Student: The target is an IS110 family transposase from Erysipelotrichales, possibly just one domain of it: MMEGPIISIDVSNGNSHYILFEKNNKKVGGVHKINHDVEGFAHLKTDIKMLSDKVGEEVCVVYEATGVYTRPLQRFLEKNDIKKYIISPLESARKRKEGIHSKKTDKLDPIAISKVYYDRQ

The starting binder is a nanobody, numbered sequentially along its chain: QVKLEESGGGSVQAGGSLRLSCAASGHSISGSSVGWFRQVPGKEREGVARIYSEDGSTWYADSVRDRFTISQDNAKNTVYLQMNSLKLEDTAIYYCTLYPDPRNRISSSKFVWGQGTQVTVSS

In silico complex, binder last:
Amino acid sequence: MMEGPIISIDVSNGNSHYILFEKNNKKVGGVHKINHDVEGFAHLKTDIKMLSDKVGEEVCVVYEATGVYTRPLQRFLEKNDIKKYIISPLESARKRKEGIHSKKTDKLDPIAISKVYYDRQ
Amino acid sequence: QVKLEESGGGSVQAGGSLRLSCAASGHSISGSSVGWFRQVPGKEREGVARIYSEDGSTWYADSVRDRFTISQDNAKNTVYLQMNSLKLEDTAIYYCTLYPDPRNRISSSKFVWGQGTQVTVSS
Repeated sequence: MMEGPIISIDVSNGNSHYILFEKNNKKVGGVHKINHDVEGFAHLKTDIKMLSDKVGEEVCVVYEATGVYTRPLQRFLEKNDIKKYIISPLESARKRKEGIHSKKTDKLDPIAISKVYYDRQ
Repeated sequence: QVKLEESGGGSVQAGGSLRLSCAASGHSISGSSVGWFRQVPGKEREGVARIYSEDGSTWYADSVRDRFTISQDNAKNTVYLQMNSLKLEDTAIYYCTLYPDPRNRISSSKFVWGQGTQVTVSS
């Protein structure tokens, strides 16, 4: 079972929304929105450091495999050697079915993304 | 339109103190997350201090912890950074930032940046 702190990120074209979690079911604050630019990633980097300091553990950044939209985030994470977990298309599809969604969108929000991560064994 | 105006920068000897101010207009800092970043030429901007709107908690970078204090005055719509025991490595351009609360009907829930103020620490 995954128990450490994460930032769950819903990646879109040119921007992302994320929520900080200290652990399963314990979010910190509300939803944050950033553009995929130098200034936006500076804020994300600060939130990663803050959360790590708060919990005393390494933060994992969690997001869905959504193709080209994730490239700016992936470059940022690689440049800064930040731990990440990328949710597979299979995991995403199963989680959407569990939520009994109307299929209006094929993306998970940050809370649902966090549940995929924390529900792993 | 949200604007941030920094002031209080300048030159100071190592060991000295400075107080930076950031006056916000066009949006209330109450309910917003506010903070300070700094940038040395040729390097990336780095976070210095933040106040998170959700619970009022503060965060400081390791390099400034116990020397710098972030605060805000909601009545004056102003954010402060008190910098004590300044070191040569604190020399940088300091930027104020604000993340507006979307419930206040800001068209963009993006971080807003000021133009920056120079702080120079000399021996």

Tutor: Every structure and binding outcome here comes from computation rather than measurement.

Student: Does F111W, in the binder's CDR3, improve or worsen predicted binding?

Tutor: It improves it. F111 packs against the target's I34 and H43, while tryptophan keeps only H43. The broader ring may suit that histidine better, though the contacts alone don't explain the gain. This candidate becomes the template, the best design so far, on which further replacements are made.

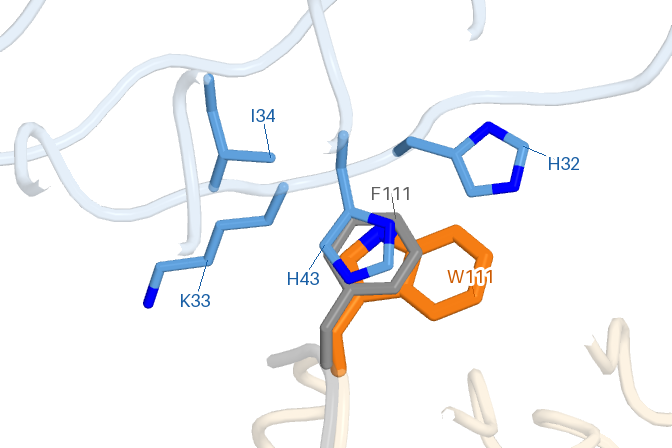
F111W near the target's H32, K33, I34 and H43, with the old side chain gray, the new one orange and target residues blue. Dashes in these pictures mark polar contacts in a single prediction; the discussion ignores those that don't recur across predictions.

Student: Up, down or flat: predicted binding after E54D/Y99V/W111F?

Tutor: Far down, with no reliable binding arrangement. In the template, E54 in CDR2 touches the target's G29 and hydrogen-bonds to the G30 backbone. Y99 in CDR3 lies against target H32 and bonds to the K33 backbone. Valine lacks tyrosine's ring and hydroxyl, but with position 54 shortened and 111 reverted too, the blame can't be assigned.

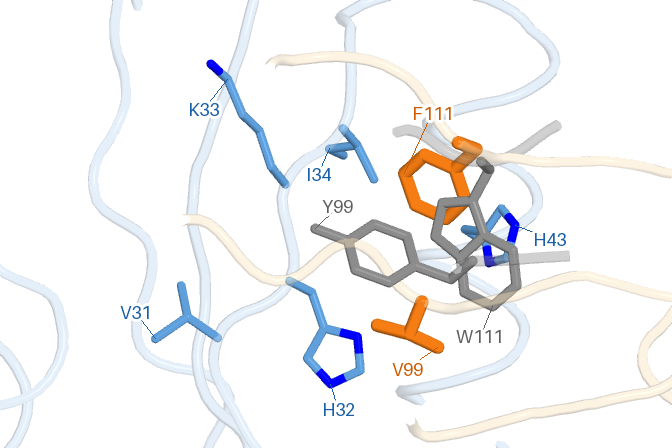
W111F and Y99V near the target's V31, H32, K33, I34 and H43.

Student: What would you anticipate from R50P/S109D?

Tutor: A decline in predicted binding. R50 in CDR2 forms a salt bridge with target D47 and a hydrogen bond with H43, whereas proline only grazes T46. In CDR3, D109 gains a salt bridge to target K33, which serine hardly reached. The binder's G47 backbone also bonds to target T46, but its D62 loses the bridge to K49. The gains apparently don't cover the losses.

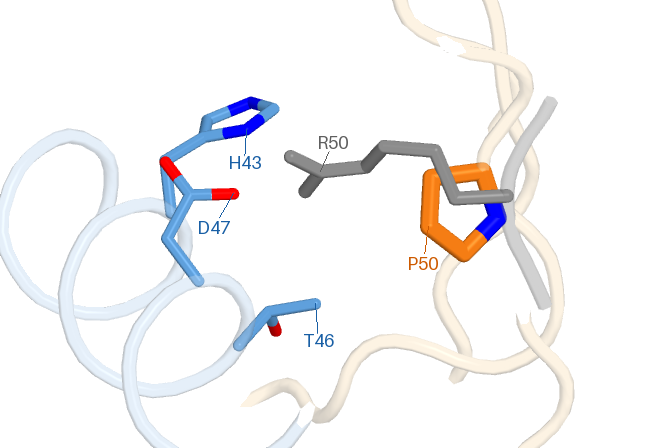
R50P beside the target's H43, T46 and D47.

Student: Is T97S expected to out-bind the template?

Tutor: No, it falls short. T97 in CDR3 packs on target H43. Serine, without the methyl group, scarcely reaches it, and the binder's R50 loses its hydrogen bond to the same histidine. That methyl probably helps fill the space beside the ring.

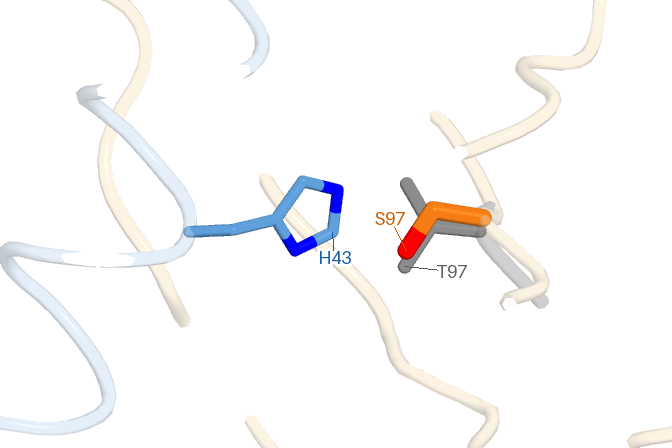
T97S beside the target's H43.

Student: Is W59A/W111A predicted to help or hurt?

Tutor: It hurts badly, leaving no dependable pose. W59 in CDR2 spreads across the target's helical T46, K49 and M50 and hydrogen-bonds to D53, while W111 rests on H43. Alanine can't cover either surface, although this pair doesn't tell us which tryptophan matters more.

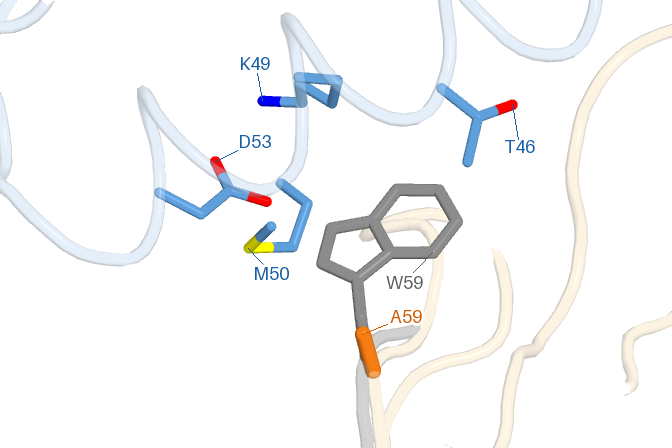
W59A, overlaid on the template's pose, near the target's T46, K49, M50 and D53.

Student: Which way does modelled binding move with R50T/E54L/T97Q?

Tutor: Sharply down, and the binder finds no convincing placement. Threonine lacks the charge that paired R50 with target D47. Leucine's side chain can't hydrogen-bond to the target's G30 backbone as E54 did, and glutamine puts a longer polar group where T97 met H43. Any of these could contribute.

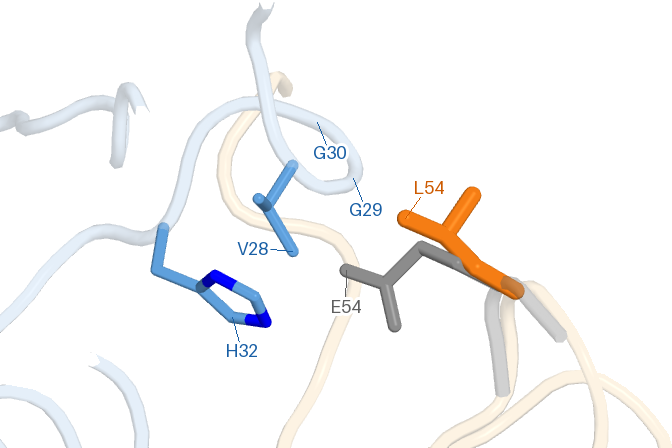
E54L, overlaid on the template's pose, near the target's V28, G29, G30 and H32.

Student: What outcome would you expect from S28T/S109R/K110E?

Tutor: An improvement in predicted binding. Position 28 in CDR1 has no lasting target contact either way. In CDR3, R109 brushes target K33 as serine did, and E110 lightly touches N35, where lysine had no steady partner. An acid may be more welcome than lysine near target K33, but these faint contacts don't settle the cause. All three replacements join the template.

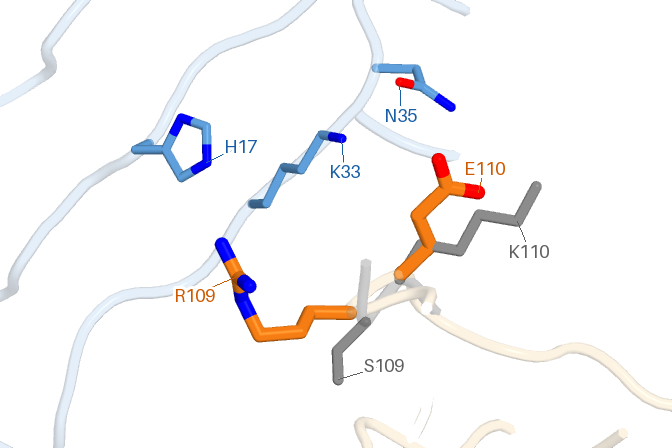
S109R and K110E near the target's H17, K33 and N35.

Student: Can Y99I beat the template in the predictions?

Tutor: No, it falls far short. Tyrosine packs on target H32 and bonds to the K33 backbone, while isoleucine makes no stable contact. The binder's hydrogen bonds from R50 to H43 and from E54 to G30 vanish as well. Since this is a lone replacement, it suggests that Y99 anchors the binder on this strand, and that hydrophobicity alone is not enough.

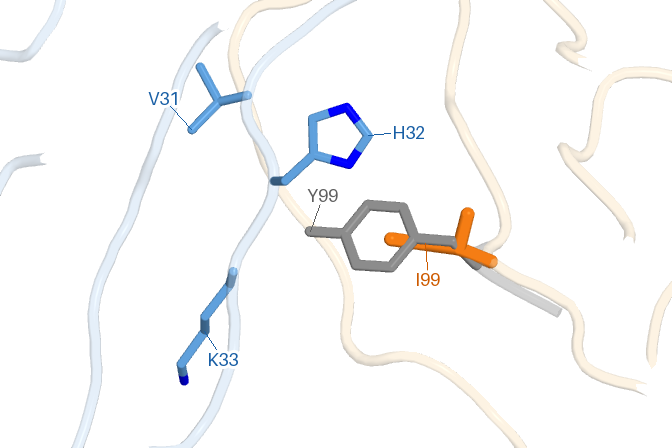
Y99I beside the target's V31, H32 and K33.

Student: Does S108G strengthen or weaken predicted binding?

Tutor: Neither; it looks neutral. This CDR3 position has no persistent target contact as serine or glycine, so there seems little to lose. The template keeps serine.

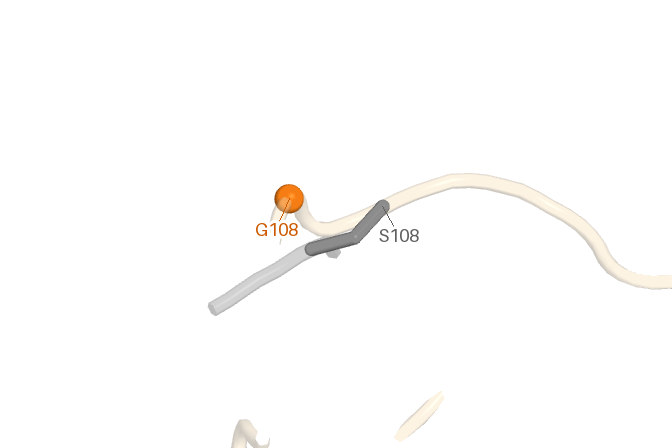
S108G, with no target residue close enough to draw.

Student: Is computed binding up, down or flat after Y99S/E110R/W111R?

Tutor: Far down, with no trustworthy pose. The binder loses the rings that lay on target H32 and H43, and the acid grazing N35 turns basic. Added positive charge near target K33 could be unfavorable, but its effect can't be separated from the loss of the rings.

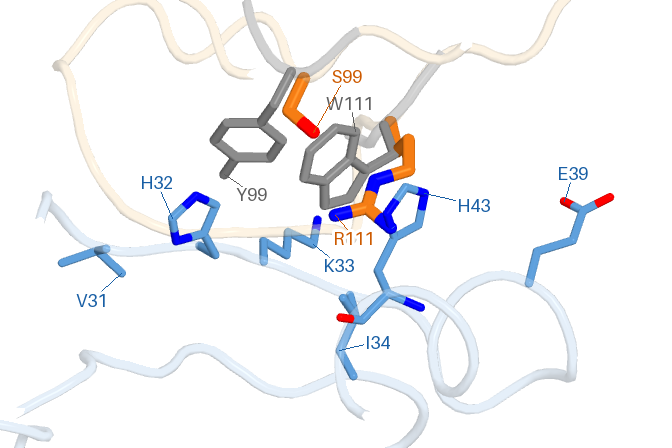
W111R and Y99S, overlaid on the template's pose, near the target's V31, H32, K33, I34, E39 and H43.

Student: What would you anticipate for E110P?

Tutor: A decline in modelled binding. The binder adopts a different pose, in which P110 packs on target G56, whereas glutamate sat lightly against N35. Proline removes a charge and restricts the backbone, and either might disturb how CDR3 sits.

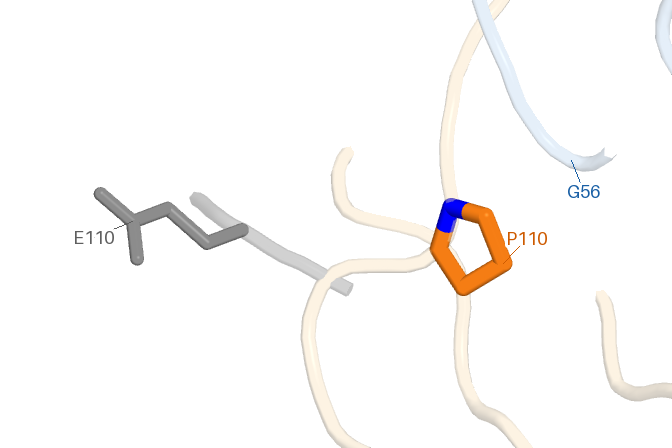
E110P near the target's G56, with the old binder laid onto the new pose.

Student: Could W59R/T97L/R109S be expected to out-bind the template?

Tutor: No, it falls far below, without a credible binding arrangement. W59 covered the target's T46, K49, M50 and D53. Arginine might pair with D53, but it lacks the broad ring and brings positive charge near K49. Leucine adds bulk where T97 met target H43, and serine undoes R109, which only skimmed K33. None is tested alone here.

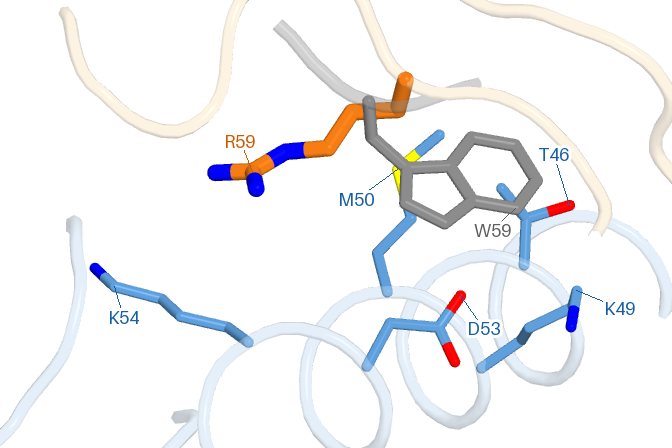
W59R near the target's T46, K49, M50, D53 and K54.

Student: Does Y52N/E54D, in CDR2, make predicted binding better or worse?

Tutor: Better. N52 still packs on target M50, though tyrosine's hydrogen bond to D47 is gone. D54 stays against target G29 and bonds to its backbone instead of G30's. The binder's R50 also loses its bond to H43, so gaining hydrogen bonds isn't the explanation. Perhaps the shorter side chains let the loop settle more comfortably. Both enter the template, and E54D's presence in an earlier poor candidate shows why mixed replacements need cautious reading.

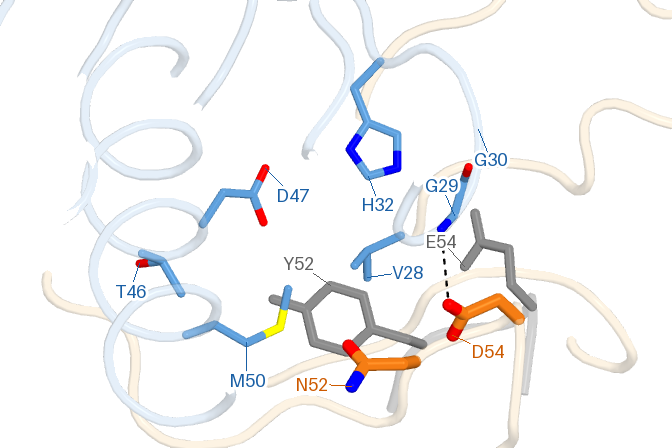
E54D and Y52N near the target's V28, G29, G30, H32, T46, D47 and M50.

Student: Up, down or flat for T97D in the model?

Tutor: Down. Aspartate hardly meets target H43, where threonine packed, and the binder's R50 loses its salt bridge to D47. New contacts from the binder's G47 backbone to T46 and from W111 to H32 don't make up for it. As with serine, weaker packing on H43 is a likely cost.

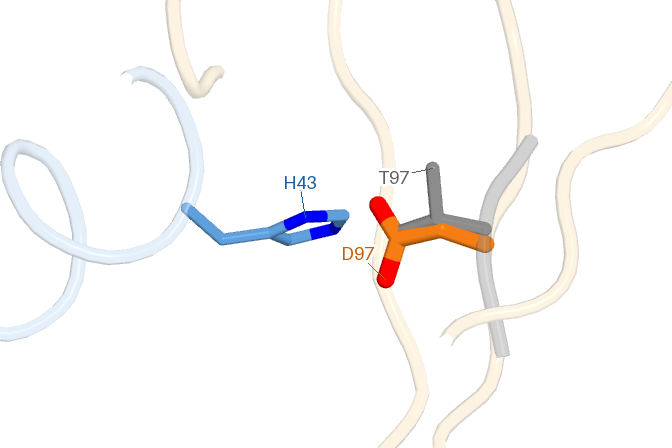
T97D beside the target's H43.

Student: What would you expect from S108G on the current template?

Tutor: Essentially no change in predicted binding. Neither residue holds a target contact. The binder's W111 picks up packing on target H32 without evident benefit, and the template stays as it is.

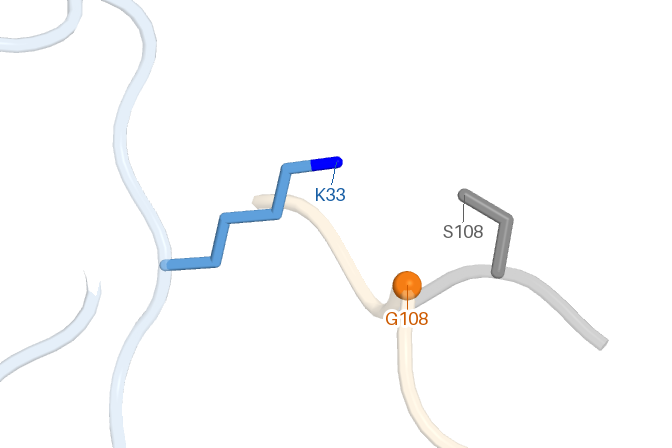
S108G near the target's K33.

Student: Can S32G/N104G out-bind the template, as modelled?

Tutor: No, it roughly ties. These CDR1 and CDR3 positions make no steady contact before or after. The binder's Y99 gains a hydrogen bond to the target's V31 backbone, but that brings no clear advantage, and the pair isn't kept.

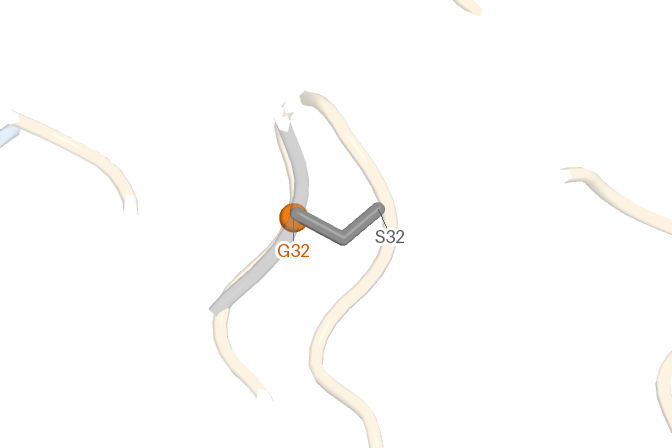
S32G, with no target residue near enough to show.

Student: Does Y99M/D101E/S108G improve or worsen predicted binding?

Tutor: It worsens it. Methionine keeps the packing on target H32 but loses tyrosine's bond to the K33 backbone. Position 101 stays out of contact, and G108 just brushes the target's H17, V31 and K33. S108G alone was neutral and Y99I was harmful, so Y99M is the likeliest cause, though it isn't isolated.

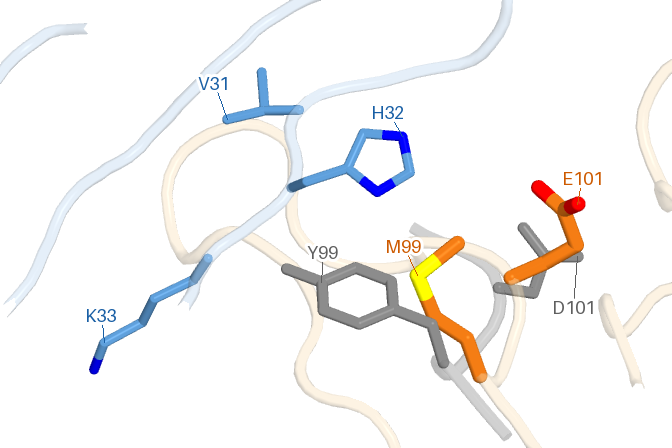
Y99M and D101E near the target's V31, H32 and K33.

Student: Which design comes out best overall?

Tutor: The one carrying S28T/Y52N/E54D/S109R/K110E/F111W, which is predicted to bind far better than the start: QVKLEESGGGSVQAGGSLRLSCAASGHTISGSSVGWFRQVPGKEREGVARINSDDGSTWYADSVRDRFTISQDNAKNTVYLQMNSLKLEDTAIYYCTLYPDPRNRISSREWVWGQGTQVTVSS

Its interface is confidently modelled and includes salt bridges absent at the start, from the binder's D55 to target K54 and from E110 to K33.

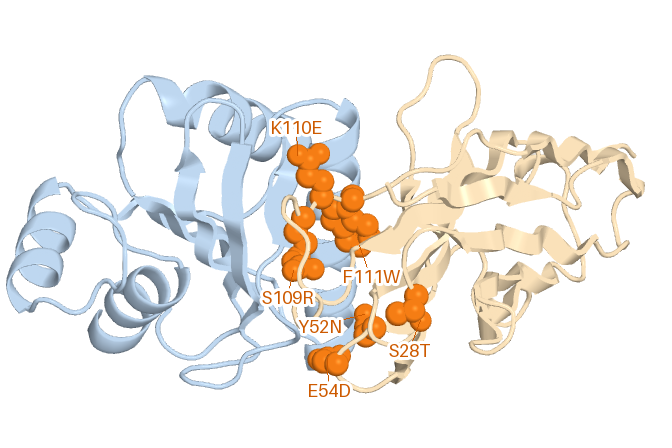
The final complex, with the target pale blue, the binder pale orange and side chains that differ from the start as orange spheres.

Student: So what does this target want from a binder?

Tutor: The predictions favor aromatic packing bordered by complementary charges. On the target's strand, they favor tyrosine at binder position 99, meeting both H32 and the K33 backbone. Around target H43, they favor threonine at 97 and tryptophan over phenylalanine at 111. W59 covers the helix from T46 to D53 and R50 pairs with D47, although both were replaced only in combinations. Short polar residues at 52 and 54 are favored as a pair, and glutamate at 110 suits target K33.

The binder's framework contributes too, though these positions were never varied. F37 and W113 pack around target H43, while E44, R45, D62 and R65 pair with the target's K79, E39, K49 and D53, respectively.

The predictions argue against giving up the tyrosine at 99, putting serine or aspartate at 97, putting proline at 110, or removing both tryptophans at 59 and 111. Glycines at 32, 104 and 108, which have little contact with the target, offer no expected gain.